Substitutions in a nanobody against FliW

The target was flagellar assembly factor FliW from Treponema sp.

Target sequence: MSEQSEIFEKKLLIEKGLLGFETITNYSLTHADLEPFMWLKAEGEKNLAFLVVDPFILFSDYEIDVDDNSLSEIDIKNPSDVVVLTILTVSKTGEEPTANLQGPVIVNKNNNKAIQVVLSDPRWMTKHSITNQLETRGA

Starting nanobody, numbered sequentially rather than by an antibody scheme: EVQLVESGGGQVETGGSLRLSCQASGSTFSILLMAWFRQRPGKEREFVATIWTSGGRTTYGSSVKGRFTISRDNAKSTVYLQMNSLKPEDTAVYYCYALSDGSESWGQGTQVTVSS

This is the structural model for those sequences.
């Protein structure tokens, strides 16, 4: 179990919003019924929710290097304050679902402020296949 | 907006087999994966198997691996759970589950009883 279980039912403030949804700043983070998935739900928007996951569970070689300005915007003091979420995209055309590893959401678990960053490492793209990574993530 | 209906439950003797079905309707194109869970008497609900919509990859809980097989028929929007070599410990209500864009859906469950 990742430390995300300790932020179940958390209200998040994403002051700059998510890419493509910059005007929406208040979200809730809750566990989905199937581990390890979570819902990042926009408050005040009836049908806007993002399926998210801790990317380190799915991608064992994932690494992030977040710039100091982004960390300071949400008052990160120590690496242990960080929770990382990646947004999953489910295609309505039957294409393979993907994870946005280039644009993770960084959460300060102490104050529930979050920021979506764009990583510069070229290994991480906006559409990483997750079906090849999920072999035994059941309970 | 996905509705799930299970069928195929019943009573069977130890060592027997059953095949459960779960038919999905509604916004079925939004389904990322479908799964089976079960709730044994006096226990919390537990994961049994998943199948991804794309690629058809499957995962299984350790207690059923090698005995149960999840499969799907995309034309019918139906997933199946073939349960072989059944044991009394497999007695449970089996629930179909779908993880979709924006929502999760559960069926009402079907009872499987494995007699000794």
């Amino acid at each position: 179990m990742s430390e995300q279980s300790e932020i179940f039912e958390k209200k998040l403030l994403i002051e700059k919003g998510l890419l493509g949804f910059e005007t929406i700043t208040n979200y809730s983070l809750t566990h989905a019924d199937l581990e390890p998935f979570m819902w990042l739900k926009a408050e005040g928007e009836k049908n806007l929710a993002f399926l998210v996951v801790d990317p380190f569970i799915l991608f064992s070689d994932y690494e992030i290097d977040v710039d100091d300005n982004s960390l300071s915007e949400i008052d990160i003091k120590n690496p242990s304050d960080v929770v990382v979420l990646t947004i999953l995209t489910v295609s309505k055309t039957g294409e393979e679902p993907t994870a946005n590893l280039q644009g993770p959401v960084i959460v300060n678990k102490n104050n529930n402020k979050a920021i979506q960053v764009v990583l510069s490492d070229p290994r991480w793209m906006t559409k990483h296949s997750i079906t090849n990574q999920l072999e035994t993530r059941g309970a | 907006e996905v509705q799930l209906v299970e069928s195929g439950g019943g009573q069977v003797e130890t060592g027997g087999s059953l095949r459960l079905s779960c038919q999905a309707s509604g916004s079925t194109f939004s389904i990322l994966l479908m799964a089976w869970f079960r709730q044994r008497p006096g226990k919390e609900r537990e994961f049994v198997a998943t199948i991804w919509t794309s690629g058809g990859r499957t995962t299984y809980g350790s207690s059923v691996k090698g005995r149960f097989t999840i499969s799907r028929d995309n034309a019918k929007s139906t997933v199946y759970l073939q349960m072989n070599s059944l044991k009394p410990e497999d007695t449970a209500v089996y629930y179909c589950y779908a993880l979709s864009d924006g929502s999760e859906s559960w069926g009402q469950g079907t009872q499987v009883t494995v007699s000794s």

All structures and effects described here are computational predictions, and none was confirmed by experiment.

Trial 1 applied L33W and R57P to the starting design, the first baseline. In CDR1, Leu33 lay against target Leu34 and Phe37; in CDR2, Arg57 touched target Thr131 and hydrogen-bonded to Asn132. The double mutant was classified as reducing predicted affinity. The pose shifted, Trp33 traded target Phe37 for Leu134, and Pro57 made no lasting contact. Either the added bulk or the lost hydrogen bond could have been responsible.

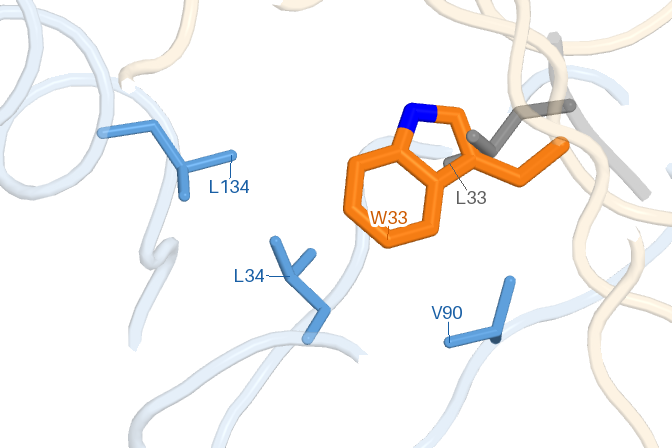
L33W near target Leu34, Val90 and Leu134, with the old binder overlaid on the new pose (old side chain gray, new orange, target residues blue). In every panel, a dashed line is a polar contact in that particular model; the text goes by what most predictions agree on, which may be fewer bonds.

Trial 2 paired L33F, at the same hydrophobic contact, with S54A in CDR2, where serine touched target Glu96. The substitutions were predicted to reduce affinity. Phe33 kept leucine's partners, but Ala54 disengaged and binder Trp52 lost target Phe37. The larger ring may have displaced its neighbor, though the two effects were not separated.

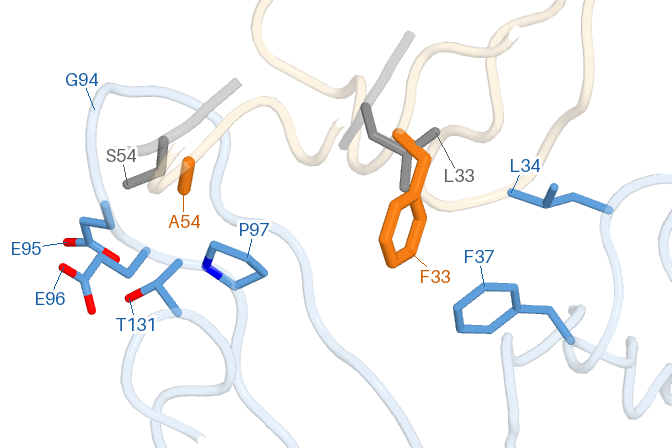
S54A and L33F with target Leu34, Phe37, Glu96 and nearby residues.

Trial 3 tested F29Y in CDR1, where phenylalanine grazed target Ser91 and Lys92. Computationally, this binder bound comparably to the baseline. Tyr29 only brushed target Thr93, suggesting that the added hydroxyl found little to do. It was not kept.

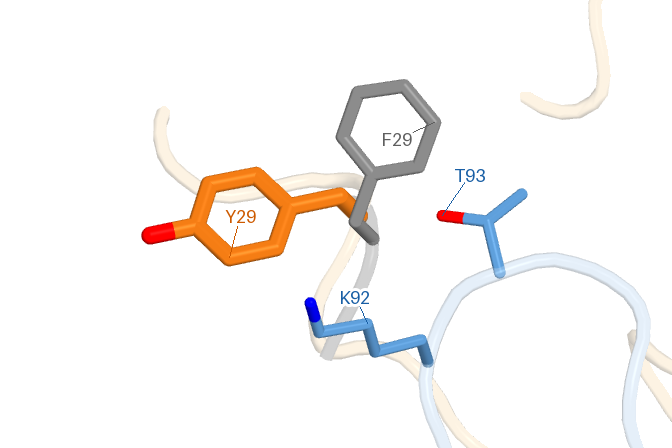
F29Y beside target Lys92 and Thr93.

Trial 4 made E104D in CDR3. Glu104 touched target Ala32, Asp33 and Trp39, hydrogen-bonding to Trp39 and the Asp33 backbone despite the nearby like charge. In this variant, the modelled interaction was preserved. The shorter aspartate kept the backbone bond but lost Trp39, perhaps compensated as the pose shifted and binder Leu32 reached that ring. Glutamate was retained.

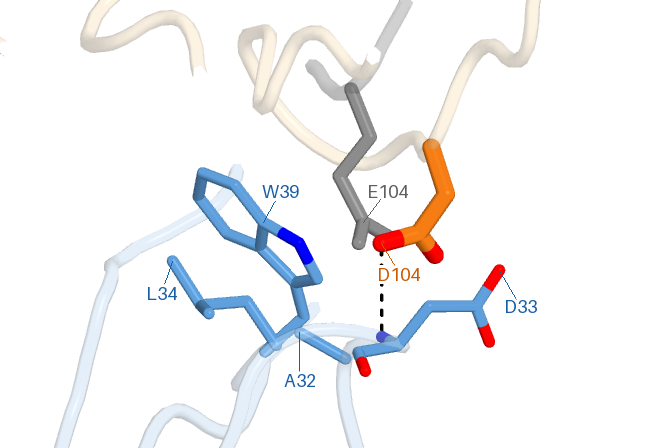
E104D with target Ala32, Asp33, Leu34 and Trp39.

Trial 5 combined L32I in CDR1, where leucine rested on target Val90 and Pro97, with E104R at the hydrogen-bonding glutamate. The predicted classification was strongly affinity-reducing. No reliable pose emerged, so contacts could not explain the result. Arginine might seem suited to target Asp33, but it cannot accept hydrogen bonds as glutamate did; the isoleucine could also have contributed.

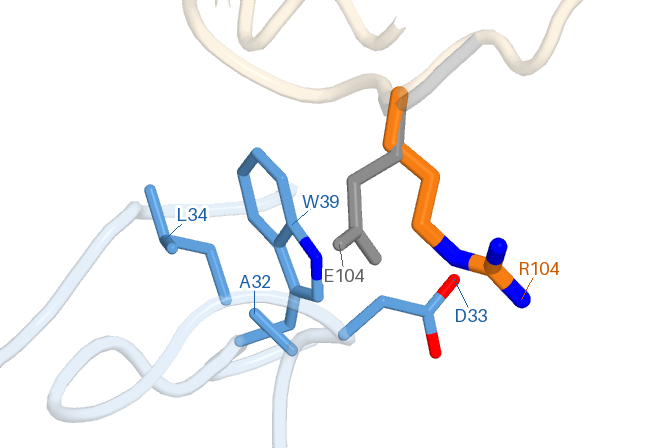
E104R overlaid on the baseline pose, near target Ala32, Asp33, Leu34 and Trp39.

Trial 6 introduced W52Y in CDR2 and S100G in CDR3. Trp52 contacted target Phe37, Pro97, Ile130, Thr131 and Leu134, whereas Ser100 skimmed target Trp39. The pair was predicted to enhance affinity. Tyr52 kept only Leu134, and Gly100 remained marginal, so the contacts did not explain the gain. A smaller ring or a more flexible CDR3 may have eased the fit. Both substitutions entered the baseline.

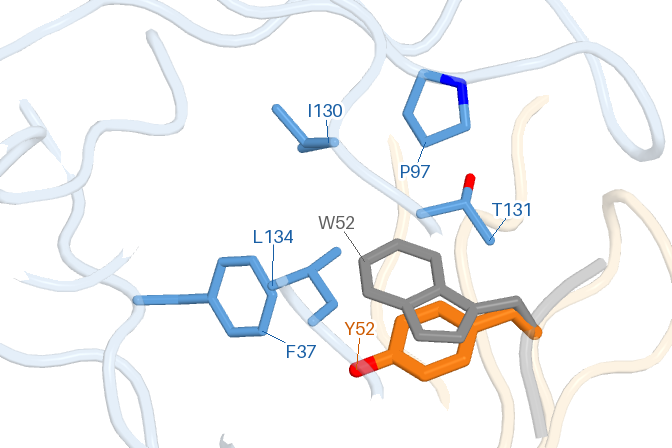
W52Y among target Phe37, Pro97, Ile130, Thr131 and Leu134.

Trial 7 tested L99I in CDR3, where leucine sat against target Phe37, Trp39 and Leu51. Computationally, the binder bound less favorably than the baseline. Ile99 had the same partners, but binder Phe47 lost target Leu34. Branching closer to the backbone probably fitted this hydrophobic patch less well.

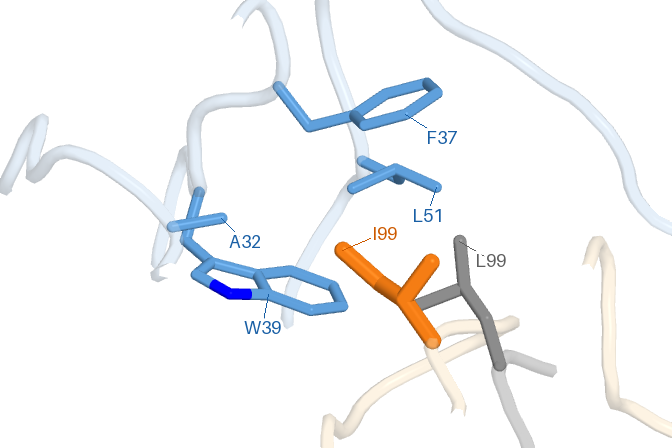
L99I with target Ala32, Phe37, Trp39 and Leu51.

Trial 8 combined S30G and L33W in CDR1. The Ser30 backbone hydrogen-bonded to target Thr93, and Leu33 still touched target Leu34 and Phe37. The modelled interaction was greatly weakened. Gly30 lost its hold, while Trp33 added target Leu134 and binder Leu32 lost target Phe37. A looser loop, crowding, or both could account for this.

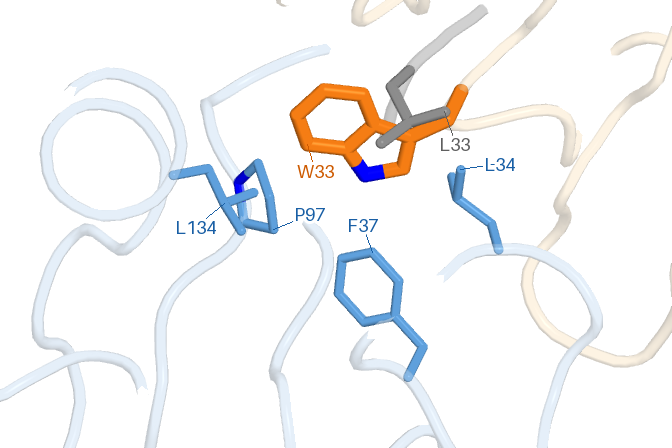
L33W with target Leu34, Phe37, Pro97 and Leu134.

Trial 9 made I31Q in CDR1, where the isoleucine backbone hydrogen-bonded to target Thr93. The mutant was classified as strongly reducing predicted affinity. Gln31 moved against target Lys92, the pose shifted, and binder Leu32 lost target Phe37, Val90 and Pro97. Isoleucine probably helped hold the loop so that its neighbor could reach that nonpolar surface.

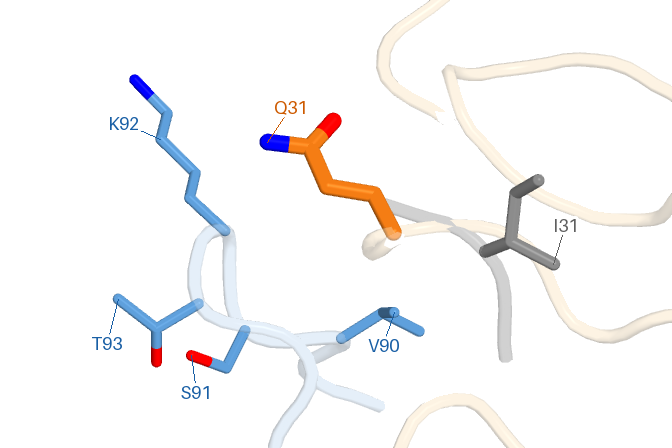
I31Q beside target Val90, Ser91, Lys92 and Thr93.

Trial 10 paired L33W, at the contact with target Leu34 and Phe37, with S103D in CDR3, where serine grazed target Trp39. The substitutions were predicted to reduce affinity sharply. Asp103 stayed peripheral. In a shifted pose, Trp33 also reached target Pro97 and Leu134, while binder Leu32 lost target Phe37 and Pro97, again suggesting crowding.

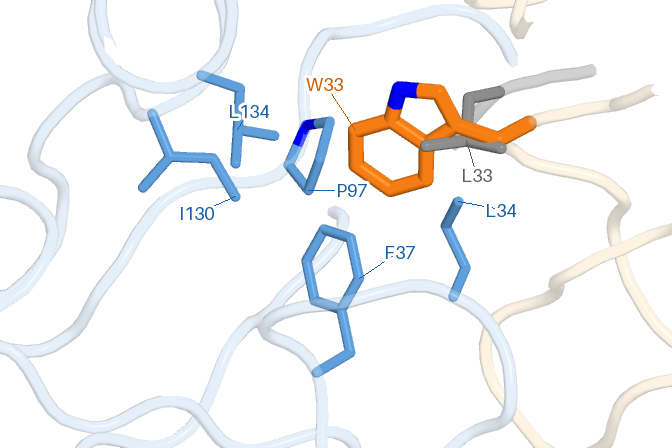
L33W among target Leu34, Phe37, Pro97, Ile130 and Leu134.

Trial 11 tested L33W alone, replacing the leucine that met target Leu34 and Phe37. Computationally, this binder bound far less favorably than the baseline. Trp33 added target Ile130 and Leu134, but the pose moved, separating binder Leu32 from target Phe37 and binder Tyr52 from target Leu134. Tryptophan was thus sufficient for a large predicted loss, apparently gaining contacts at its neighbors' expense.

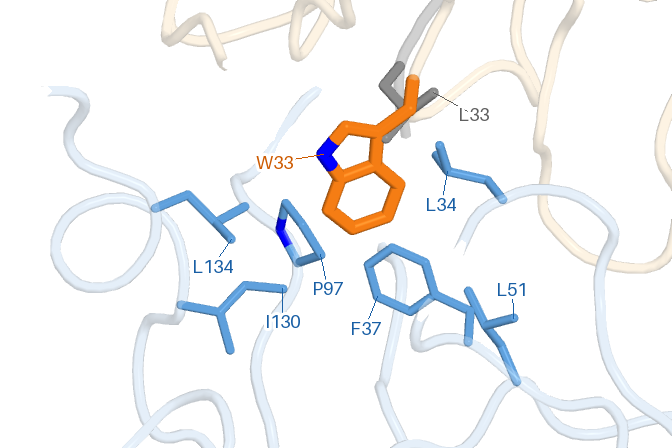
L33W with target Leu34, Phe37, Leu51, Pro97, Ile130 and Leu134.

Trial 12 made G102D in CDR3, where glycine lay at the fringe of target Trp39 and Ala49. In this variant, the modelled interaction was strengthened. Asp102 itself made little contact, but the pose shifted and CDR2 engaged: binder Ser54 touched target Pro97 and hydrogen-bonded to Thr131, and binder Gly56 formed a backbone-to-backbone bond with target Leu134. The benefit seemed indirect, perhaps through a changed CDR3 conformation. G102D joined the baseline.

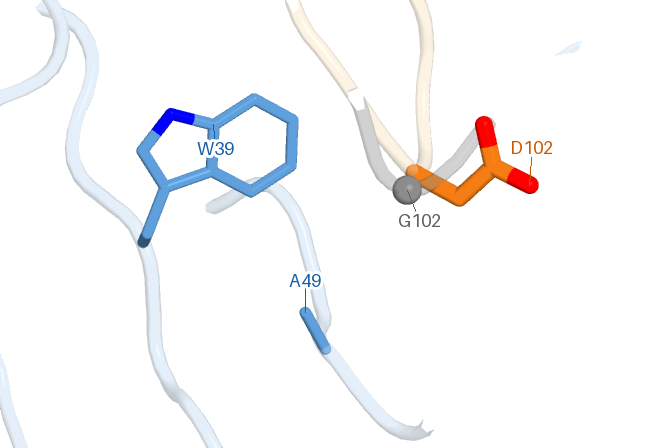
G102D near target Trp39 and Ala49.

Trial 13 combined S54D and R57S in CDR2. Ser54 contacted target Pro97 and Thr131, while Arg57 now lay on target Leu134 and hydrogen-bonded to Gln133, Leu134 and Thr136. The predicted classification was affinity-reducing. Asp54 kept the Thr131 bond, but Ser57 merely brushed target Glu135, and binder Gly56 lost its Leu134 bond. Losing arginine's reach was a plausible cause, although placing aspartate near target Glu96 may also have mattered.

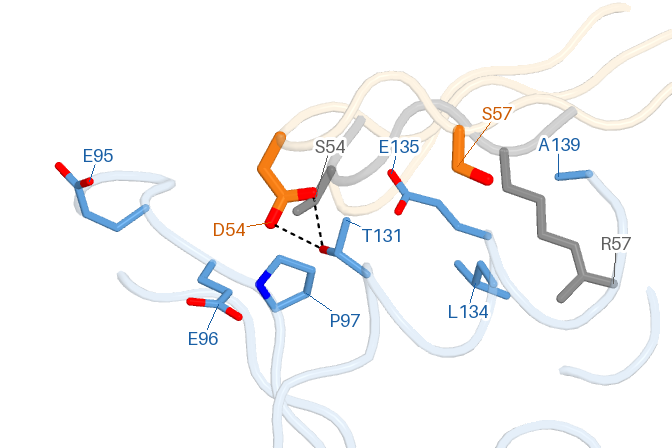
S54D and R57S with target Glu96, Pro97, Thr131, Leu134, Glu135 and nearby residues.

Trial 14 introduced T28M and L99W. Thr28 in CDR1 had no consistent target contact, whereas Leu99 occupied the patch formed by target Phe37, Trp39 and Leu51. The pair was predicted to reduce affinity greatly. The complex could not be modelled reliably, leaving no contacts to interpret. Tryptophan may have overfilled the patch, but methionine was not tested separately.

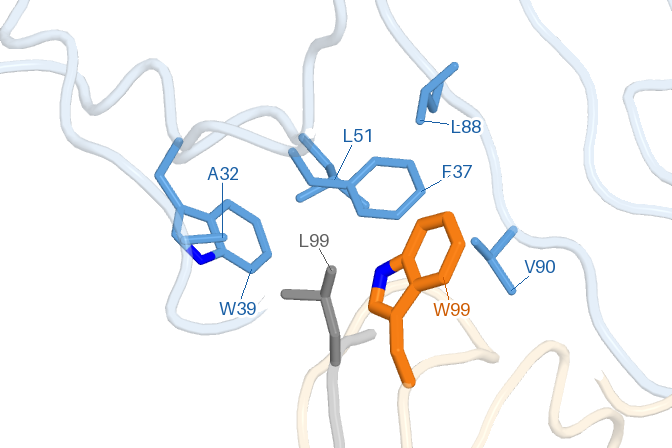
L99W among target Ala32, Phe37, Trp39, Leu51, Leu88 and Val90.

Trial 15 combined the reversion Y52W with G100Y. In this baseline, Tyr52 touched target Phe37 and Leu134, and Gly100 skimmed target Trp39 and Leu51. Computationally, the binder bound less favorably. Trp52 added target Pro97 and Ile130 while Tyr100 remained marginal, and binder Phe29, Leu32 and Ser54 each lost a contact. As in trial 6, the smaller pair was preferred, without revealing which position mattered.

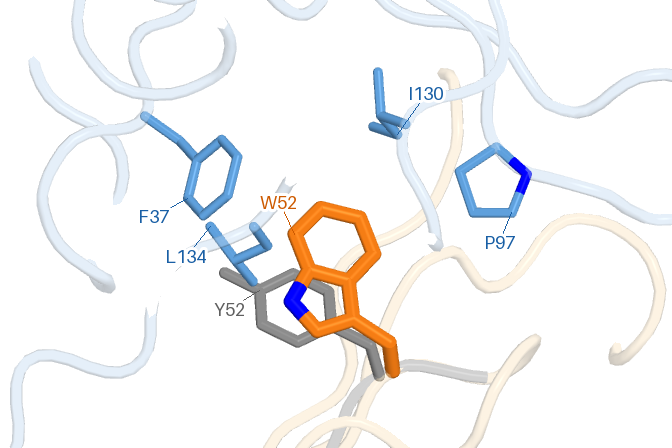
Y52W with target Phe37, Pro97, Ile130 and Leu134.

Trial 16 paired S54L, at the hydrogen bond to target Thr131, with L99I, at the patch around target Trp39. The modelled interaction was greatly weakened. Ile99 kept leucine's partners, but Leu54, lacking a hydroxyl, made only glancing contacts, and binder Gly56 and Arg57 lost their backbone bonds to target Leu134. L99I had already been unfavorable alone, and the loosening of CDR2 probably added to the cost.

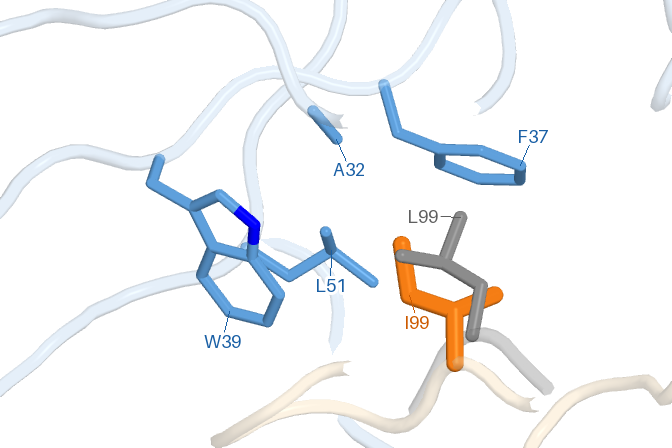
L99I beside target Ala32, Phe37, Trp39 and Leu51.

Trial 17 combined G56R and D102W. The Gly56 backbone in CDR2 hydrogen-bonded to target Leu134 and Thr136, and Asp102 grazed target Trp39 and Ala49. The double mutant was classified as reducing predicted affinity. The Arg56 backbone bonded to target Glu135 instead, binder Arg57 lost its bonds to target Gln133 and Leu134, and Trp102 stayed peripheral. Either substitution could have disturbed the pairing of the backbones.

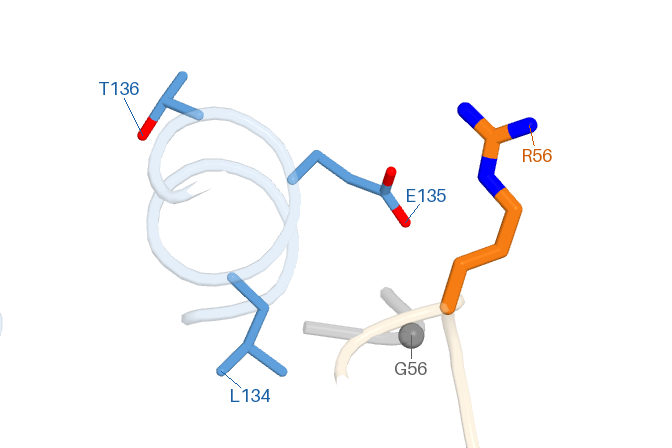
G56R with target Leu134, Glu135 and Thr136.

Trial 18 tested D102W alone, at the edge of target Trp39 and Ala49. The substitution was predicted to reduce affinity sharply. Trp102 touched target Asn47, while binder Ser54 and Gly56 lost the contacts gained in trial 12. This supported an indirect influence of position 102 on CDR2, and left unexplained why the loss was milder alongside G56R.

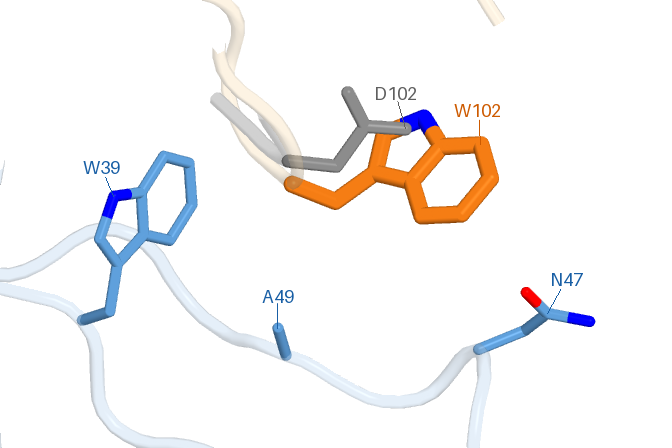
D102W near target Trp39, Asn47 and Ala49.

The best design was the trial 12 baseline, carrying W52Y, S100G and G102D. It had a confidently modelled interface and was predicted to bind far better than the starting nanobody.

Final sequence: EVQLVESGGGQVETGGSLRLSCQASGSTFSILLMAWFRQRPGKEREFVATIYTSGGRTTYGSSVKGRFTISRDNAKSTVYLQMNSLKPEDTAVYYCYALGDDSESWGQGTQVTVSS

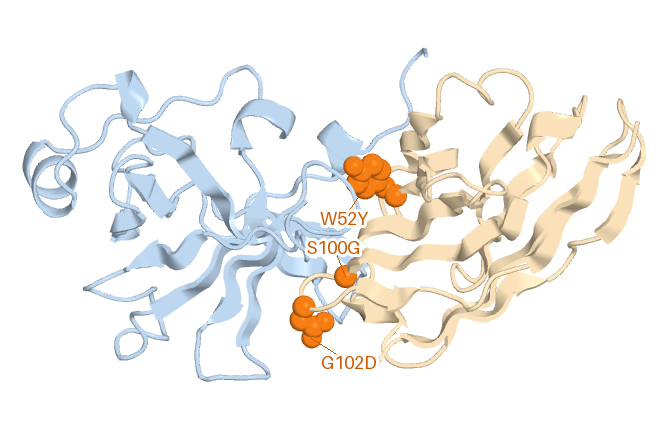
The final complex, with the target pale blue, the binder pale orange and side chains that differ from the start as orange spheres.

Overall, the predictions favored moderately sized hydrophobic side chains against this target's nonpolar surface. Binder Leu32 covered target Phe37, Val90 and Pro97, Leu33 met Leu34 and Phe37, and Leu99 fitted against Phe37, Trp39 and Leu51. Binder framework residues Phe37 and Phe47 also rested on target Leu34. Tyr52, preferred together with Gly100, bridged target Phe37 and Leu134.

Around that core, the predictions favored hydrogen bonding: binder Ser54 to target Thr131, Gly55 through Arg57 along target Gln133, Leu134 and Thr136, Asp101 to the target Val90 backbone, and Glu104 and Trp106 to target Asp33. Either acidic residue served at binder position 104, and aspartate was the best tested at 102 despite scant direct contact. The predictions argued against tryptophan at binder positions 33 and 102, isoleucine at 99 and glutamine at 31. Extra contacts from a larger side chain did not pay off when neighboring residues lost theirs.